# Fitting a helical minibinder to a BRCT domain-containing protein

How can a small helical protein grip a surface of strands and loops that mixes charged side chains with greasy ones? It must cover nonpolar patches while finding partners for the polar groups it takes out of water. Here a 94-residue minibinder faces that problem on a BRCT domain-containing protein from an unclassified Peniophora.

Target sequence, possibly a single domain of the protein: MGRGTISVRSQAGSMPKTYAATSKHGAKAEGKSKLRDQLEAAGGTVTRTIRDGFVVEMSRVQRSVFMRDHPDTHLADLAVEGV

Starting binder: SKEREIIQDLAIDIIVILKKIKEENKGKKISEKEKKEIIKKVKEVVKNSPILKEEKNRKLLIRLVQKNFENSDKPEPLKFSNKEIEELLEKALQ

The two are predicted to dock like this:
């Protein structure tokens, strides 16, 4: 099976999305380290540090589960193009 | 470039501020009190950013924020228009 890599973008599939994750309790260094650990434990990939949190890649399912378990964390959908 | 990365970081911080307020408001019209709160929070984000003394960088910042809302999957009530973003950010940036 080696016809090269076939890249098929499925609009109906579960794809990782980019979110800005921030804590209700602000950007304290101790709280940011905990937030990073929580995001990574949930299967998120942290790609960037921002003032009050992180940019993270997660699937919609991972985000939904994370928000249920961490109601004090905001996960804002980022449109990656242009930013 | 390092300047573009700095402006991108500022844009993300501002986008988070705007989305939090629209979500807390459940998409209602933004009141005068909320506009003042947005301006205050954006000023905090940008207060130590000397690269924003250049107009080109302020325009780029505004455009990055506008593009994020234009490209968002969110319903229209949870978005800011390009005009609203321009007005709020121009006031916050002086």
């Amino acid at each position: 099976m080696g016809r090269g890599t076939i890249s098929v973008r499925s609009q109906a599939g579960s794809m990782p999305k980019t979110y800005a994750a921030t804590s209700k309790h602000g950007a304290k260094a101790e709280g940011k380290s905990k937030l990073r650990d929580q995001l990574e434990a949930a299967g998120g990939t942290v790609t960037r540090t921002i003032r009050d949190g992180f940019v993270v890649e997660m699937s919609r399912v991972q985000r939904s589960v994370f928000m249920r378990d961490h109601p004090d964390t905001h996960l804002a959908d980022l449109a990656v193009e242009g930013v | 470039s390092k300047e573009r990365e700095i402006i991108q970081d500022l844009a993300i911080d501002i986008i988070v501020i705007l989305k939090k307020i629209k979500e807390e408001n459940k998409g209602k019209k933004i009141s005068e009190k909320e506009k003042k709160e947005i301006i205050k929070k954006v000023k905090e984000v940008v207060k130590n950013s000397p690269i924003l003394k250049e107009e080109k960088n302020r325009k780029l910042l505004i455009r990055l924020v506008q593009k994020n809302f234009e490209n968002s999957d969110k319903p229209e009530p949870l978005k800011f228009s390009n005009k609203e973003i321009e007005e709020l950010l121009e006031k916050a940036l002086q």

All structures, and all verdicts on whether binding rises, falls or holds, are computed rather than measured. Each design mutates the current lead, initially the starting binder, and is compared with it.

## Design 1

What does I12D + V16I + N68R + K74W do to the starting binder? Predicted binding is greatly reduced, and no reliable complex emerges. In the starting design, binder Ile12 in helix 1 rests against target Arg48, Ile50, Val55 and Leu78. Burying aspartate in that largely greasy patch is plausibly costly, but the other mutations may share the blame.

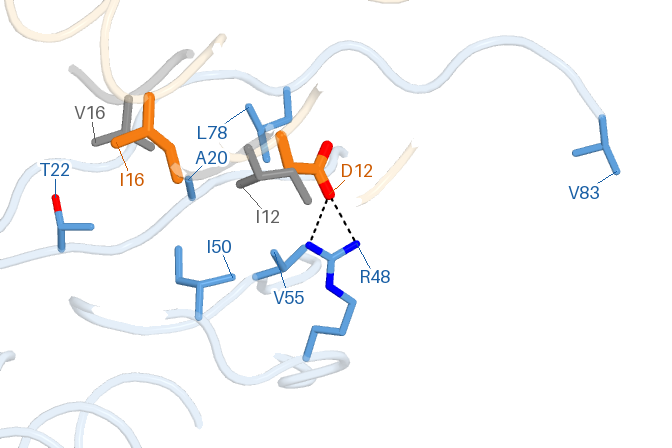
I12D and V16I near target Ala20, Thr22, Arg48, Ile50, Val55 and Leu78, with old side chains gray, new ones orange and target residues blue. Here and below, any dashes link polar atoms that lie close in one sampled model; the text counts only contacts that most of the models share.

## Design 2

How does D13E, in helix 1, fare? It comes out ahead in the prediction and becomes the current lead. Binder Asp13 only grazes target Ile50 and Arg51, whereas glutamate lies against both and hydrogen-bonds to the backbone of Arg51 and Asp52. The extra methylene seems to supply useful reach, despite the like charge of Asp52. Elsewhere, binder Asp73 gains a salt bridge to target Arg60.

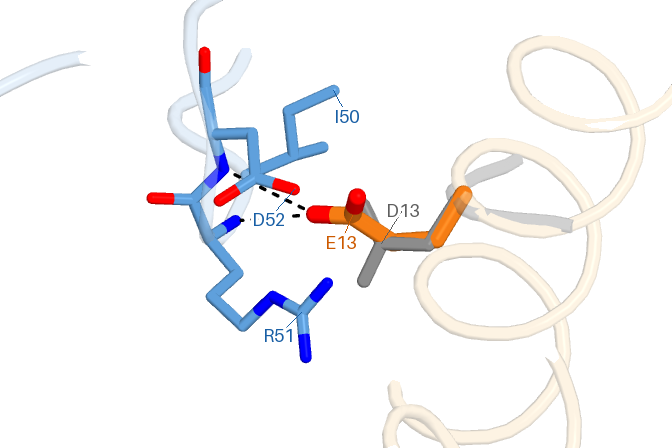
D13E beside target Ile50, Arg51 and Asp52.

## Design 3

What follows from V16P + E23Y, further along helix 1? The pair is expected to reduce affinity sharply. Proline loses the light contact binder Val16 has with target Ala20, Thr22 and Ala76, and probably distorts the helix. Tyrosine still leans on target His74 but lacks glutamate's hydrogen bond. The binder's hydrogen bonds from Glu5 and Gln8 to target Arg48 also vanish.

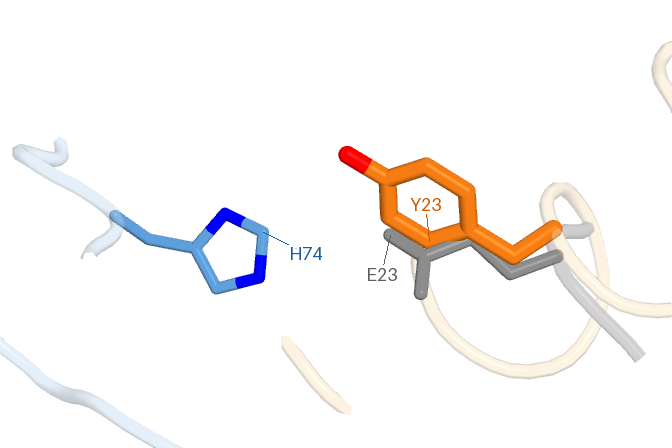
E23Y beside target His74, with the old binder laid onto the new pose.

## Design 4

How does E5Q + E13N + E44Y + N71Y compare? It falls far behind in the prediction. The shorter Asn13 loses the hold binder Glu13 has on target Ile50, Arg51 and Asp52, and Gln5 no longer hydrogen-bonds to target Arg48. Neither tyrosine makes substantial contact. The whole pose shifts, so no single loss can be blamed.

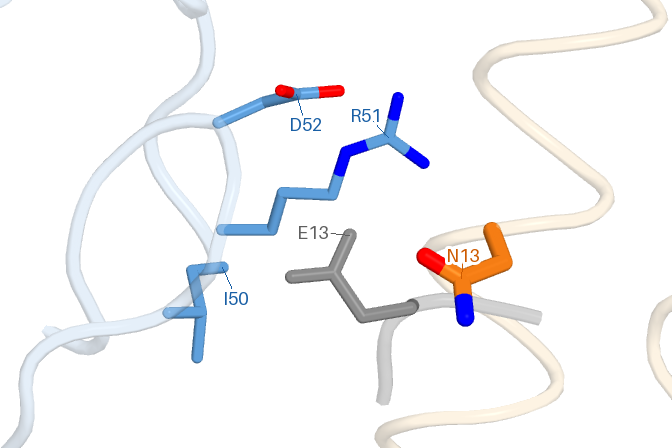
E13N beside target Ile50, Arg51 and Asp52.

## Design 5

What is the effect of K19T + E23K + L64Y + N71I? Predicted binding is reduced. Binder Thr19 trades a hydrogen bond to the backbone of target Asp77 for contact with His74 and Ala76. Binder Lys23 abandons target His74 and sits near the like-charged Arg63. In helix 3, Tyr64 loses leucine's contact with target Val83, while Ile71 settles against target Ala79 and Val80. The added packing apparently fails to cover the losses.

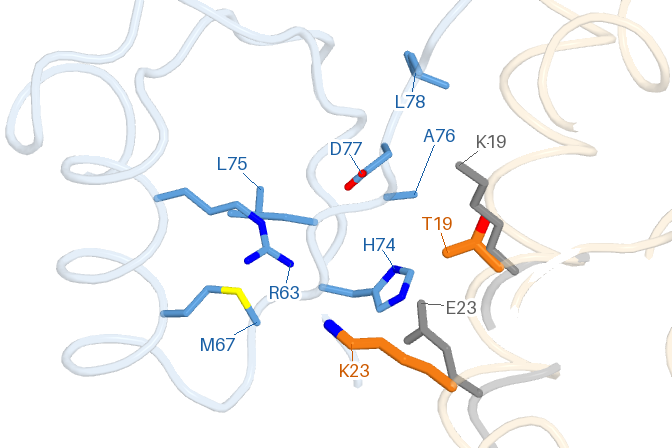
K19T and E23K near target Arg63, His74, Ala76 and Asp77.

## Design 6

Where does I15F + S72E leave the binder? It is expected to be a weaker binder. Phe15 in helix 1 meets target Leu78 more fully than isoleucine does, while loop residue Glu72 loses serine's slight contact with target Ala79. Binder Ile12, Lys19 and Glu23 lose contacts with target Val55, Asp77 and His74, respectively. The ring may be nudging the helix out of place.

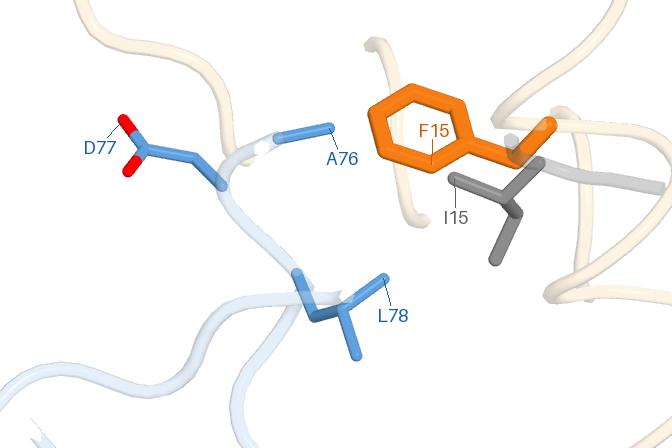
I15F beside target Ala76, Asp77 and Leu78.

## Design 7

What happens with E5K + Q8H + E13S + I15M, all in helix 1? Predicted binding is much reduced. Binder positions 5 and 8 both lose hydrogen bonds to target Arg48, and Lys5 puts a positive charge beside it. Ser13 only brushes target Arg51, probably being too short for glutamate's backbone bonds, and Met15 drifts off target Leu78. Any of these could contribute.

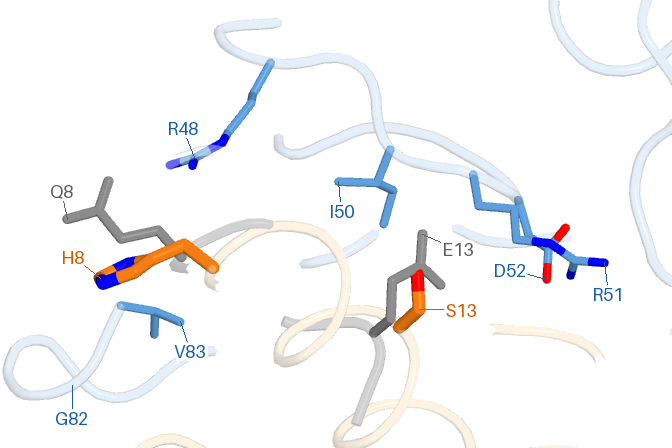
E13S and Q8H near target Arg48, Ile50, Arg51 and Asp52.

## Design 8

What does N68R do alone, in helix 3? It is expected to reduce affinity greatly. Binder Asn68 nestles against target Leu78, whereas arginine hydrogen-bonds to that residue's backbone. Meanwhile binder Glu5 and Glu13 lose hydrogen bonds to target Arg48 and Asp52. A new local bond can evidently come with a poorer overall fit.

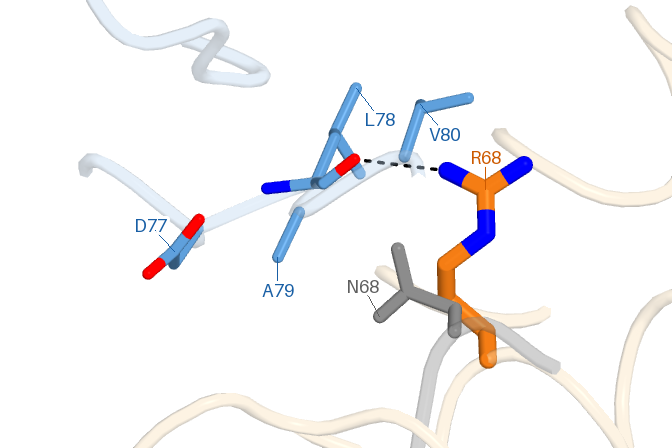
N68R beside target Asp77, Leu78, Ala79 and Val80.

## Design 9

How does helix 3 respond to L64Y + N68L? The design comes out far behind in the prediction. Binder Tyr64 again loses target Val83, and Leu68 contacts that valine in place of Leu78. Binder Asp73 gains a salt bridge to target Lys17. These modest exchanges do not readily explain so large a drop.

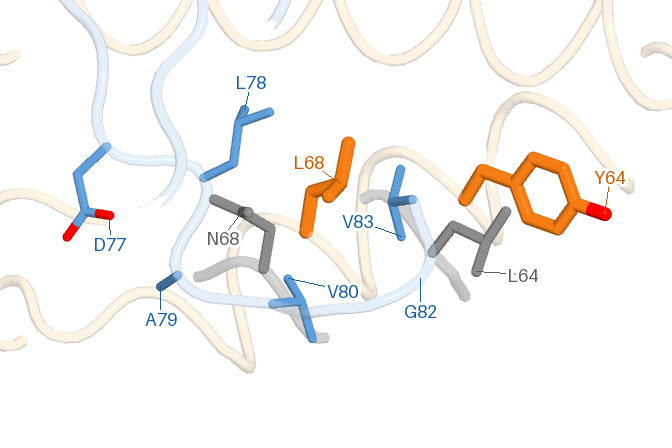
N68L and L64Y near target Leu78, Ala79, Val80 and Val83.

## Design 10

What comes of Q8Y + V16Y in helix 1? It is expected to be a far weaker binder, with no dependable bound structure. In the current lead, binder Gln8 hydrogen-bonds to target Arg48 and Val16 lightly meets target Ala20, Thr22 and Ala76. Either ring might fit poorly, and the pair cannot tell us which.

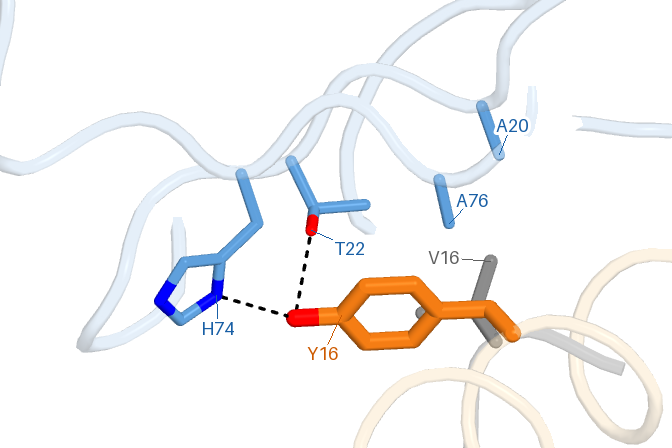
V16Y near target Ala20, Thr22, His74 and Ala76.

## Design 11

What about V16T alone? Predicted binding is greatly reduced, and the binder again cannot be placed reliably. Threonine is close to valine in shape but swaps a methyl for a hydroxyl. Binder position 16 therefore seems to need a nonpolar group facing target Ala20, Thr22 and Ala76. Size and shape may matter too, given the designs containing isoleucine, proline or tyrosine there.

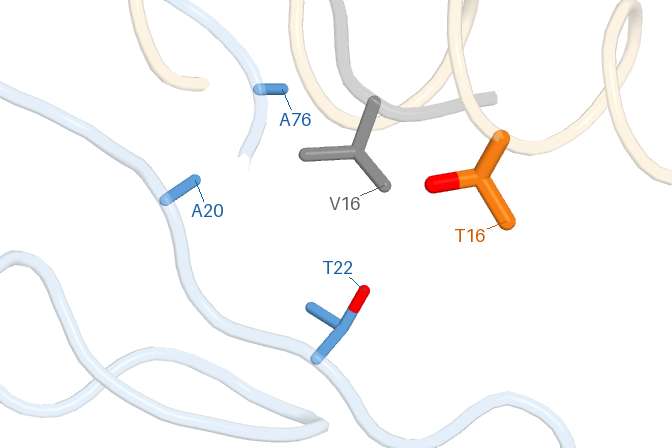
V16T beside target Ala20, Thr22 and Ala76.

## Design 12

How does E5D + D9L, early in helix 1, perform? Predicted binding is essentially unchanged, and the current lead stays. Binder Asp5 loses glutamate's hydrogen bond to target Arg48, while Leu9 replaces a salt bridge with packing against that arginine. Binder Glu13 loosens its hold, and Lys19 gains contact with target Ala76. Arginine's hydrocarbon stem offers nonpolar surface, which may offset the lost polar bonds.

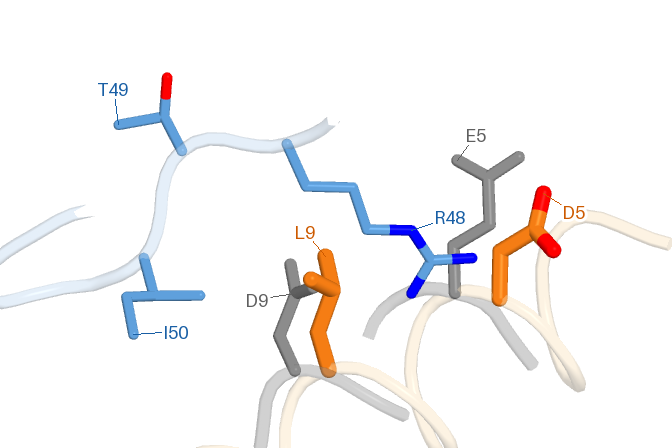
D9L and E5D near target Arg48, Thr49 and Ile50.

## Design 13

What does V16F + K20Q + E23L + N71M bring? It lands far behind in the prediction, without a trustworthy pose. The mutations enlarge the sensitive Val16 and replace binder Lys20 and Glu23, which hydrogen-bond to target Thr22 and His74, respectively. Crowding and lost polar bonds are both plausible causes.

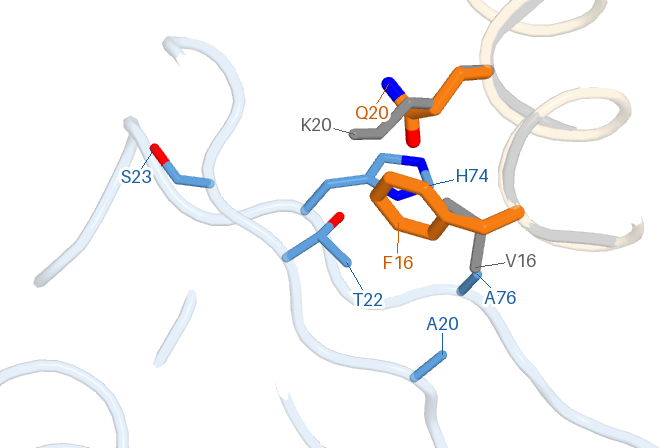
V16F and K20Q near target Ala20, Thr22, Ser23, His74 and Ala76, with the variant laid onto the earlier design's pose.

## Design 14

What is the result of Q8R + V45Q? The pair is expected to enhance affinity, and it joins D13E in the current lead. In helix 2, binder Val45 only skims target Arg51, whereas glutamine hydrogen-bonds to target Asp52. Binder Arg8 exchanges a hydrogen bond for packing against target Arg48, despite their like charges, and binder Glu5 gains a salt bridge to Arg48. Either mutation, or both, could account for the gain.

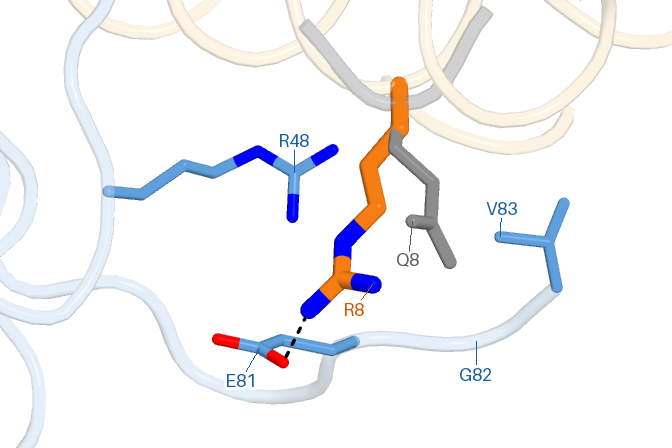
Q8R near target Arg48, Glu81, Gly82 and Val83.

## Design 15

How does R4N + E13D + E23A + N68W compare with the current lead? Predicted binding is sharply reduced, and no credible complex forms. The mutations replace binder Arg4, which contacts target Val83, undo the lengthening at position 13, and remove the group that bonds to target His74. Tryptophan also adds bulk beside target Asp77 to Val80. Their separate costs are unknown.

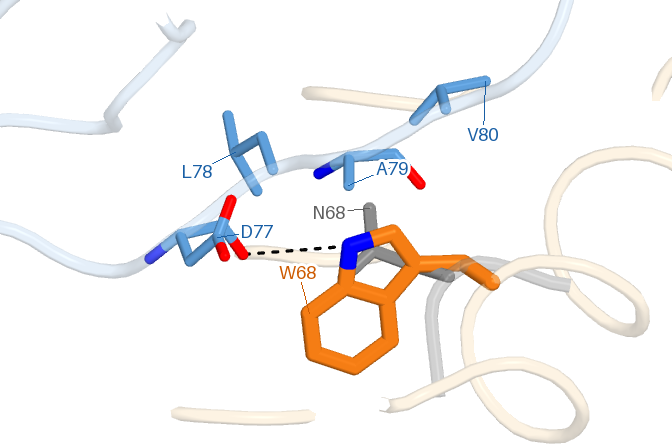
N68W beside target Asp77, Leu78, Ala79 and Val80.

## Design 16

What does R8I + K19S + S49E + N71K do? Predicted binding is improved, and all four mutations pass into the current lead. Binder Ile8 keeps the packing against target Arg48 without the charge repulsion. In a binder loop, Glu49 forms a salt bridge to target Arg51, where serine has no lasting contact, and binder Gln45 gains hydrogen bonds to Arg51 too. Binder Lys71 lies against target Ala79, while Ser19 gives up the bond to target Asp77. Better charge matching is a reasonable explanation, though no mutation is isolated.

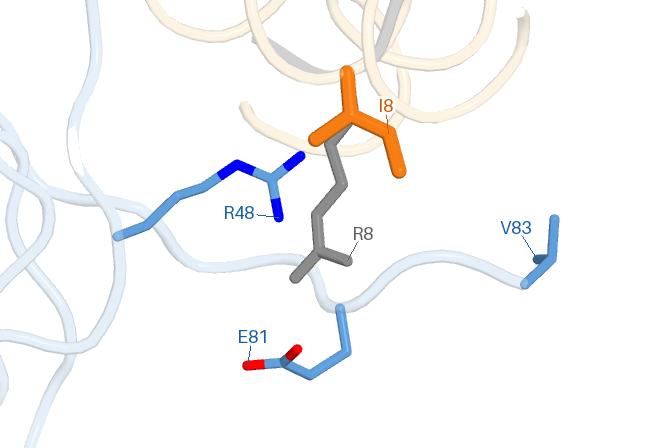
R8I near target Arg48, Glu81 and Val83.

## Design 17

How does D9A + Q45M + K67M + N68G fare? It is expected to be a much weaker binder. Binder Ala9 loses the salt bridge to target Arg48, and Met45 loses the hydrogen bonds to target Arg51 and Asp52. Gly68 gives up asparagine's bond to the backbone of target Ala79 and its contact with Val80, and may weaken helix 3. Met67 makes only glancing contact, so little seems to compensate.

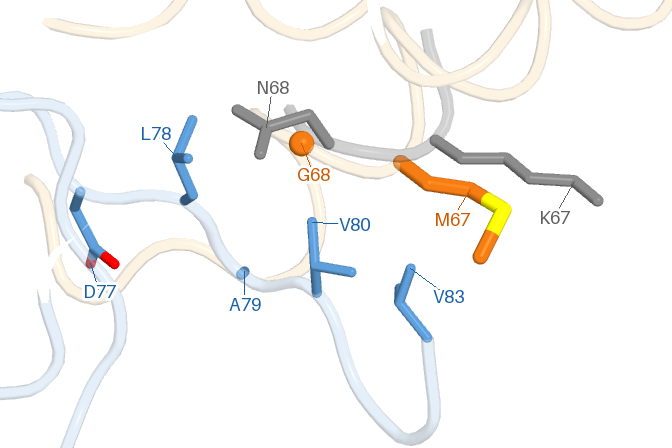
N68G and K67M near target Leu78, Ala79, Val80 and Val83.

## What this target wants from a binder

The best overall is design 16, which carries Q8I + D13E + K19S + V45Q + S49E + N71K relative to the start. It comes out far ahead of the starting binder in the prediction, with a confidently modelled interface.

Final binder: SKEREIIIDLAIEIIVILSKIKEENKGKKISEKEKKEIIKKVKEQVKNEPILKEEKNRKLLIRLVQKNFEKSDKPEPLKFSNKEIEELLEKALQ

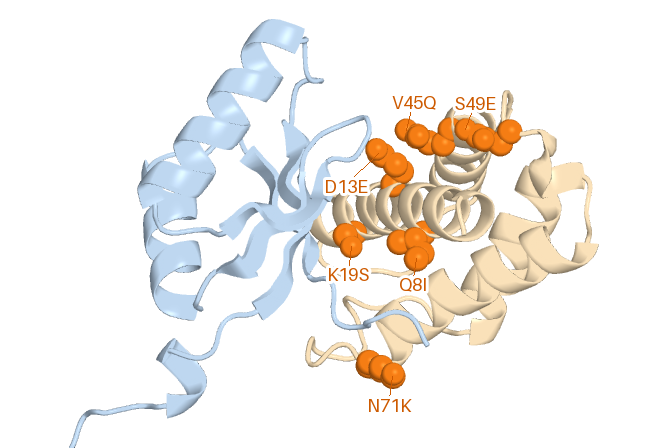
The whole final complex, with the target pale blue, the binder pale orange and side chains that differ from the start as orange spheres.

The predictions favor a nonpolar stripe along binder helix 1: Ile8 against target Arg48, Ile12 against Ile50, Val55 and Leu78, Ile15 against Leu78, and Val16 against Thr22. Polar groups flank it. Binder Glu5 and Asp9 pair with target Arg48, although a design with Asp5 and Leu9 holds level. Binder Glu13 reaches the backbone of target Arg51 and Asp52, supported by Gln45 and the acidic Glu49. Binder Lys20 and Glu23 bond to target Thr22 and His74, and the compact Asn68 fits against target Ala79 and Val80.

The clearest things to avoid, from single mutations, are threonine at binder position 16, arginine at 68 and the shorter aspartate at 13. Every other replacement of Val16, Glu23 or Asn68 also belongs to a design predicted to bind less well, as does every added aromatic ring, though always alongside other mutations. The predictions favor keeping the snug aliphatic center and adding polar contacts at its edges.